The target is a DUF302 domain-containing protein from Thermoanaerobacter.

Target sequence: MFDFTLTTYKKTKELIEDLKKELKEENFGVLWEFELHKKLAEKGLPYNHSVTILEVCNPNAAAKIIAIDPMASYFLPCKIVIIEDTKETKVGVLKLAQLFSHMDSDNVEIKDIAKEIEERLIKIINKVV

Starting antibody Fv, with each chain numbered sequentially: VH: QVQLQESGPGLVKPSETLSLTCTVSGFSVSKYPWHWVRQAPGKGLEWLGVIVDPERTNYNTPFTSRLTISVDTSKNQFSLKLSSVTAADTAVYYCARSYHQIITHWGQGTLVTVSS VL: EIVLTQSPDFQSVTPKEKVTITCRASQSVYNRLHWYQQKPDQSPKLLIKHATELESGIPSRFSGSGSGTDFTLTINSLEAEDAATYYCQQSVFVLPTFGQGTKLEIK

All structures and outcomes here are computed predictions, and real binding may differ.

Heavy-chain Thr104 has no consistent contact with the target, while light-chain Gln27 rests against target Met1. What are Thr104→Asp and Gln27→Trp together likely to do to binding?

They likely enhance it, and this candidate becomes the running best. Neither new side chain keeps a contact with the target, though heavy-chain Pro33 now meets target Tyr9. The contacts do not clearly explain the gain, and neither edit can be credited alone.

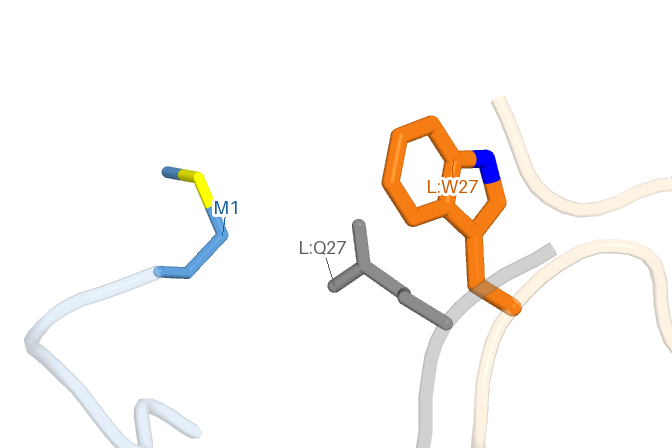
Light-chain Gln27→Trp is shown near target Met1, with the old side chain gray, the new one orange and the target blue. Only one of the repeated predictions is pictured each time, with dashes for its possible hydrogen bonds; the description keeps to bonds found in a majority of the models.

Light-chain Arg32 lies against target Leu6 and Asn126, hydrogen-bonding to the side chain and backbone of the latter. Could Arg32→Gln give the binder a tighter hold?

No, a far looser hold is predicted, and the candidate cannot be placed reliably on the target. Glutamine can donate hydrogen bonds, but it probably lacks the reach and geometry to replace those of arginine.

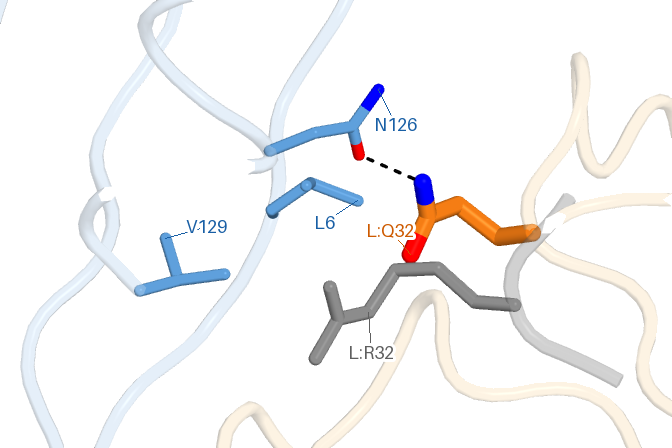
Light-chain Arg32→Gln is shown with target Leu6, Asn126 and Val129.

Light-chain Val92 touches target Leu6, and its backbone hydrogen-bonds to that of target Thr7. Does Val92→Ala favour or disfavour binding?

It is predicted to favour binding and joins the running best. Alanine keeps the backbone bond and gives up target Leu6. Light-chain Trp27 and Ser28 gain contacts with target Asp3 and Phe4, respectively, while heavy-chain Pro33 leaves target Tyr9 and heavy-chain His100 loses its bond to the backbone of target Val129. The smaller side chain may let the light chain settle closer.

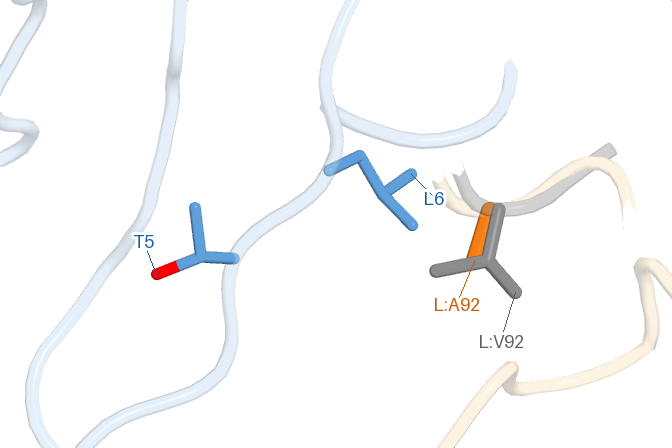
Light-chain Val92→Ala is shown with target Thr5 and Leu6.

In the running best, heavy-chain Gln101 hydrogen-bonds to the backbone of target Thr7. In what direction, if any, would Gln101→Ser move binding?

The predicted direction is downward. Serine makes no lasting contact, and light-chain Trp27 loses touch with target Asp3. Serine is probably too short to reach the target's backbone.

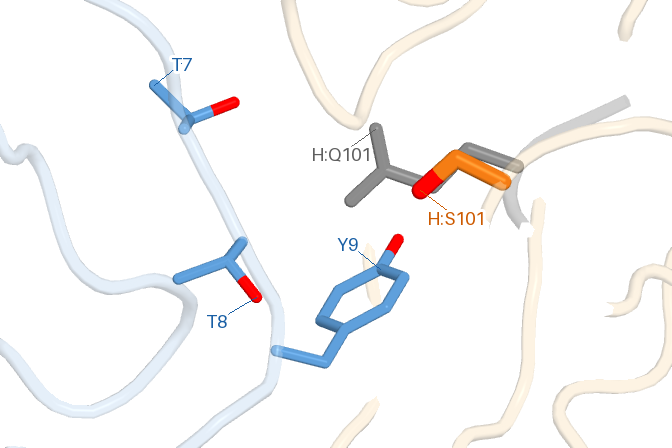
Heavy-chain Gln101→Ser is shown with target Thr7, Thr8 and Tyr9.

Heavy-chain Val52 and light-chain Val94 both sit against target Tyr9. Val94 also touches target Thr7, Thr8 and Glu88, and its backbone hydrogen-bonds to Thr7. What are Val52→Met and Val94→Met likely to do to binding?

They likely diminish it greatly, and no dependable binding arrangement emerges. Longer side chains may crowd the space around target Tyr9, though either edit could be responsible.

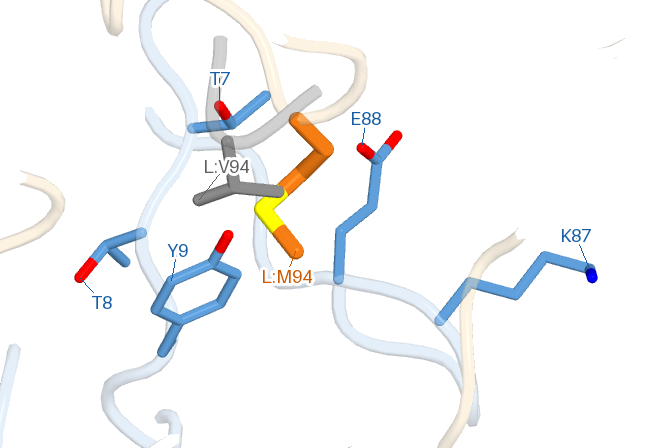
Light-chain Val94→Met is shown with target Thr7, Thr8, Tyr9, Lys87 and Glu88.

Heavy-chain Asn58 contacts target Lys87, and light-chain Ser28 contacts target Phe4. Could Asn58→Arg with Ser28→Thr tighten the hold?

No, the expected hold is much looser, and the binder's position becomes uncertain. Arginine may be repelled by the target's lysine, or threonine's extra methyl may fit poorly beside the phenylalanine. The two effects cannot be separated here.

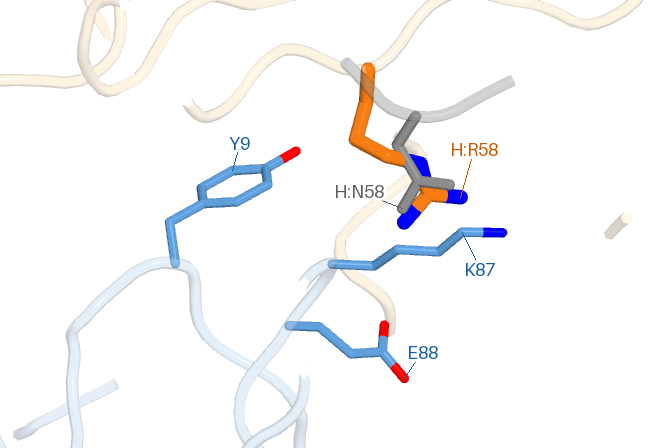
Heavy-chain Asn58→Arg is shown with target Tyr9, Lys87 and Glu88.

Heavy-chain Arg56 hydrogen-bonds to the backbone of target Tyr9 and sits near target Lys11, which is also positive. Does Arg56→Leu favour or disfavour binding?

It strongly disfavours predicted binding, leaving no trustworthy model of the complex. Leucine removes the like charge, but its side chain cannot hydrogen-bond, which suggests that the bond is worth more than the repulsion costs.

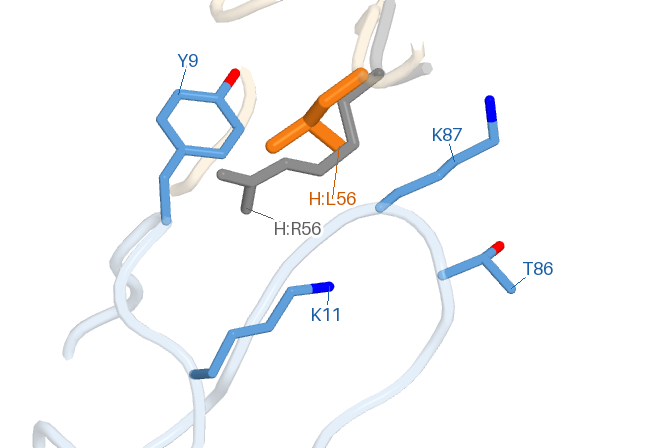
Heavy-chain Arg56→Leu is overlaid on the running best's pose, beside target Tyr9, Lys11, Thr86 and Lys87.

Light-chain Arg32 still leans on target Leu6 and hydrogen-bonds to target Asn126. Which way, if at all, would Arg32→Ser move binding?

Predicted binding moves sharply downward, with no well-defined placement on the target. As with glutamine, the likely cause is the loss of arginine's long side chain and the hydrogen-bond donors at its tip.

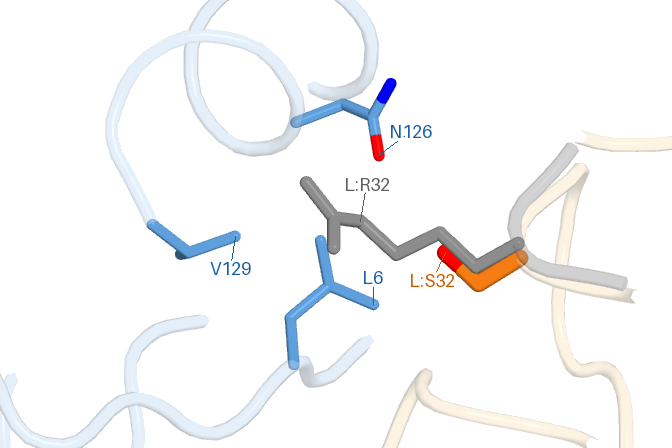
Light-chain Arg32→Ser is overlaid on the running best's pose, beside target Leu6, Asn126 and Val129.

Light-chain Tyr30 lies across target Phe4, Ile122 and Asn126, and light-chain Phe93 rests on target Thr7. What are Tyr30→His and Phe93→Thr likely to do to binding?

They likely diminish it by a wide margin. Both new residues keep the same partners, so the contacts alone do not explain the drop. Smaller, more polar side chains may bury those surfaces less well, at either position or both.

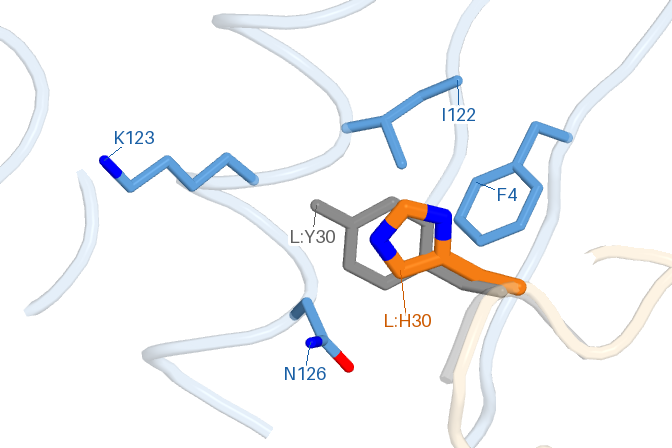
Light-chain Tyr30→His is shown with target Phe4, Ile122, Lys123 and Asn126.

Heavy-chain Gln101 reaches the backbone of target Thr7 with a hydrogen bond. Could Gln101→Arg give a tighter hold?

No, the computed hold is far looser, and the new contacts cannot be read with confidence. Arginine's added length and positive charge may be hard to accommodate against this target strand.

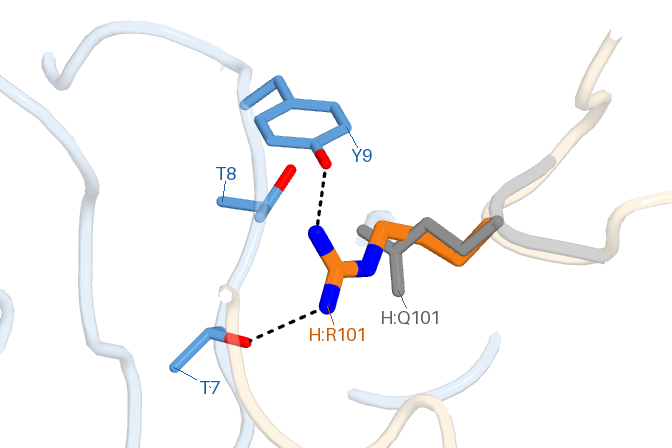
Heavy-chain Gln101→Arg is shown with target Thr7, Thr8 and Tyr9.

Light-chain Tyr30 bridges a target strand, at Phe4, and a target helix, at Ile122 and Asn126. Does Tyr30→Gln favour or disfavour binding?

It is expected to disfavour binding heavily, and the binder finds no convincing position. This single edit suggests that the partly hydrophobic patch needs a broad ring, which a flexible amide cannot imitate.

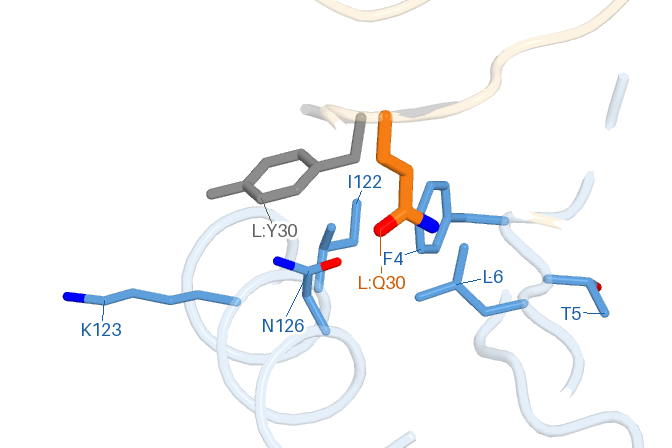
Light-chain Tyr30→Gln is overlaid on the running best's pose, near target Phe4, Leu6, Ile122 and Asn126.

Heavy-chain Val52 presses against target Tyr9. In what direction, if any, would Val52→Thr move binding?

Modelled binding moves downward, even though threonine keeps the contact and heavy-chain Pro33 joins it on target Tyr9. Threonine has nearly the shape of valine, so the cost may come from burying a hydroxyl in place of a methyl.

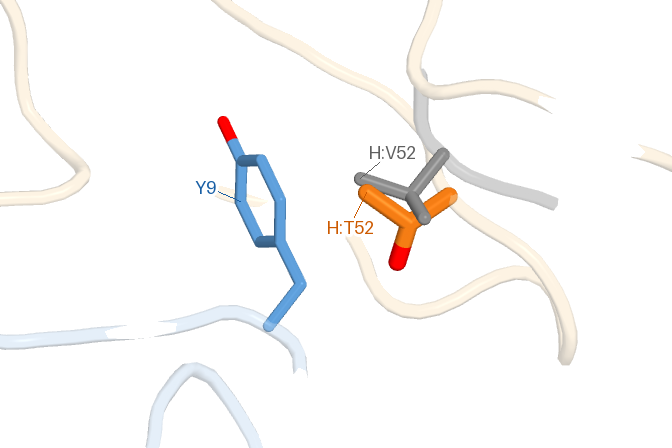
Heavy-chain Val52→Thr is shown with target Tyr9.

Light-chain Tyr30 covers target Phe4, Ile122 and Asn126, while light-chain Ala92 bonds backbone to backbone with target Thr7. What are Tyr30→Gly and Ala92→Thr likely to do to binding?

They likely diminish it severely, and the complex is too uncertain to assign contacts. Glycine removes the ring, and threonine restores a branched shape like that of the earlier valine. Both plausibly hurt, but their shares are unknown.

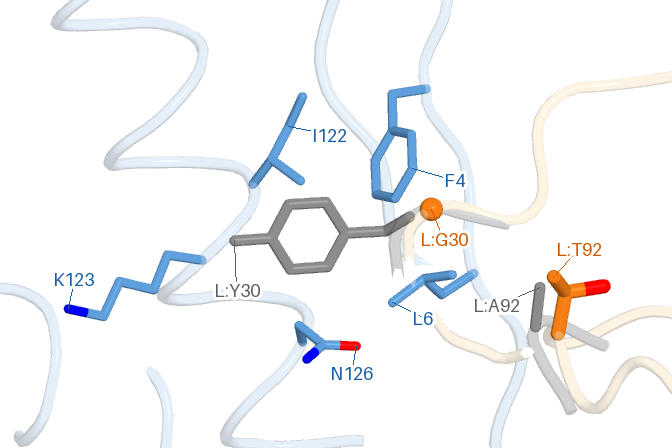
Light-chain Tyr30→Gly and Ala92→Thr are overlaid on the running best's pose, near target Phe4, Leu6, Ile122 and Asn126.

Heavy-chain Pro54 has no regular partner on the target. Could Pro54→Asp tighten the hold?

Yes, a tighter hold is predicted, and the edit is carried into the running best. Aspartate only grazes target Lys11, but charges interact without close packing. It may attract that lysine and offset the repulsion between it and heavy-chain Arg56.

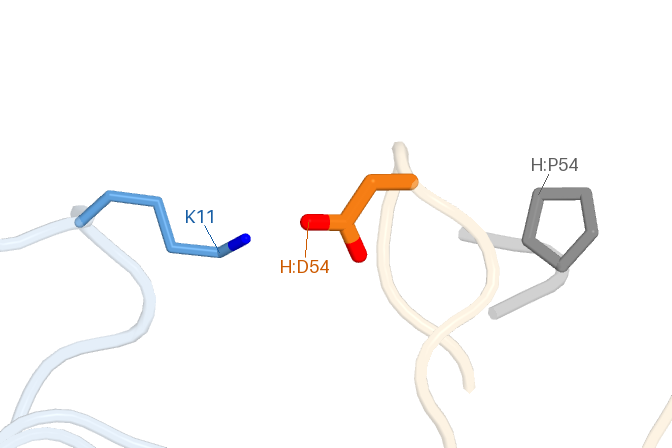
Heavy-chain Pro54→Asp is shown near target Lys11, with the previous binder overlaid on the new pose.

Heavy-chain Gln101 now just brushes target Thr7, Thr8 and Tyr9. Does Gln101→Tyr favour or disfavour binding?

It disfavours binding in the prediction. Yet tyrosine lies against target Thr8, Tyr9 and Val129, and hydrogen-bonds to Thr8 and the backbone of Tyr9. These added contacts leave the decline unexplained, although fitting in the ring may carry a cost.

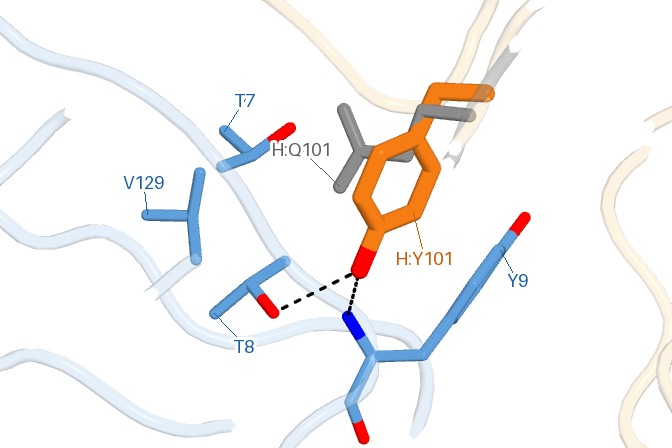
Heavy-chain Gln101→Tyr is shown with target Thr7, Thr8, Tyr9 and Val129.

Heavy-chain Arg56 now lies along target Tyr9, Lys11 and Lys87, still bonded to the backbone of Tyr9 and close to the charge of Lys11. Which way, if at all, would Arg56→Tyr move binding?

Expected binding moves steeply downward. Tyrosine loses those contacts and merely skims target Thr86, although heavy-chain Gln101 regains its bond to the backbone of target Thr7. As with leucine, removing the charge apparently cannot repay the loss of arginine's hydrogen bond and fit.

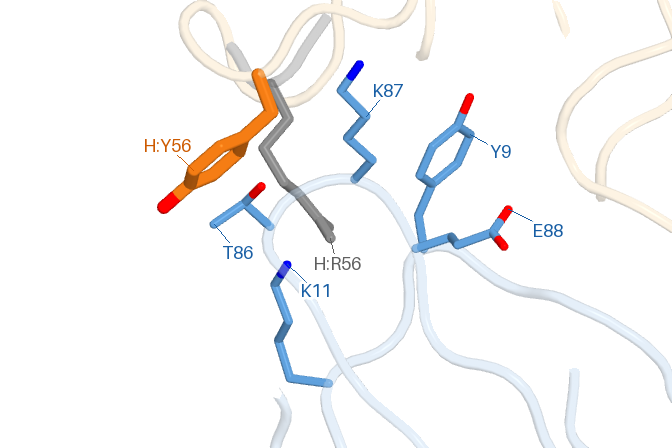
Heavy-chain Arg56→Tyr is shown with target Tyr9, Lys11, Thr86, Lys87 and Glu88.

Light-chain Tyr30 touches target Phe4, Ile122, Lys123 and Asn126, and light-chain Asn31 hydrogen-bonds to that same Asn126. What are Tyr30→Thr and Asn31→Tyr likely to do to binding?

They likely diminish it. The threonine keeps target Phe4 and hydrogen-bonds to Asn126 but loses Ile122 and Lys123, while the new tyrosine rests on Asn126 without bonding to it. Elsewhere, heavy-chain Gln101 bonds to the backbone of target Thr7, light-chain Phe93 meets target Leu6, and heavy-chain Arg56 leaves target Lys87. Thinner coverage of the target helix may be the cause, though neither edit is tested alone.

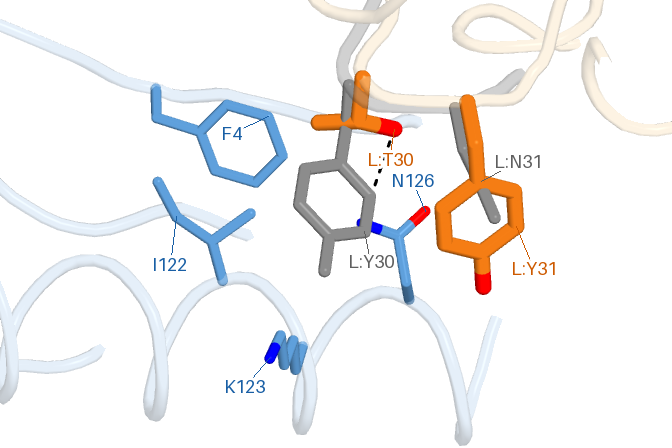
Light-chain Tyr30→Thr and Asn31→Tyr are shown with target Phe4, Ile122, Lys123 and Asn126.

The best design overall carries heavy-chain Pro54→Asp and Thr104→Asp with light-chain Gln27→Trp and Val92→Ala. It is predicted to bind far better than the start, through a confidently modelled interface.

Its sequence: VH: QVQLQESGPGLVKPSETLSLTCTVSGFSVSKYPWHWVRQAPGKGLEWLGVIVDDERTNYNTPFTSRLTISVDTSKNQFSLKLSSVTAADTAVYYCARSYHQIIDHWGQGTLVTVSS VL: EIVLTQSPDFQSVTPKEKVTITCRASWSVYNRLHWYQQKPDQSPKLLIKHATELESGIPSRFSGSGSGTDFTLTINSLEAEDAATYYCQQSAFVLPTFGQGTKLEIK

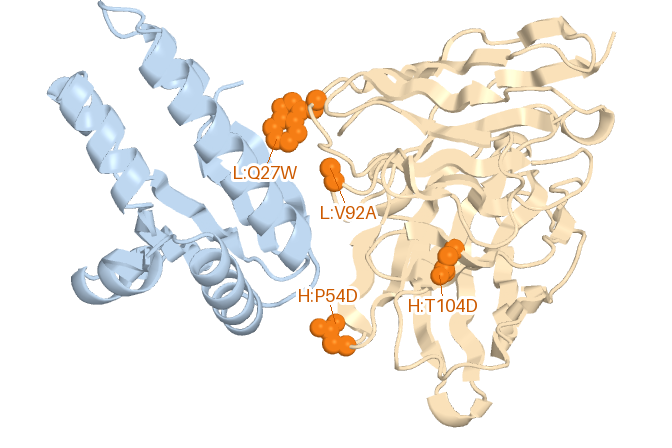
The whole final complex shows the target in pale blue and the binder in pale orange, with side chains that differ from the start as orange spheres.

The predictions favour a binder that follows the target strand from Asp3 to Thr8 and holds both target Tyr9 and the helix around Asn126. On the light chain, that means a broad aromatic ring at 30 and arginine at 32, with Asn31 also bonding to the helix. Light-chain Ala92 and Val94 bond to target Thr7 through their backbones, with Phe93 resting on it, and small alanine is preferred to valine at 92. Light-chain Trp27 ends up against target Met1 and Asp3, though its benefit is never separated from that of heavy-chain Asp104.

On the heavy chain, the predictions favour nonpolar valine at 52 and arginine at 56 against target Tyr9, aspartate at 54 near target Lys11, and glutamine at 101 over serine, arginine or tyrosine. They argue against replacing either interface arginine, shrinking light-chain Tyr30 or making heavy-chain position 52 polar. Less certainly, they also argue against longer side chains crowding target Tyr9 and added positive charge beside target Lys87.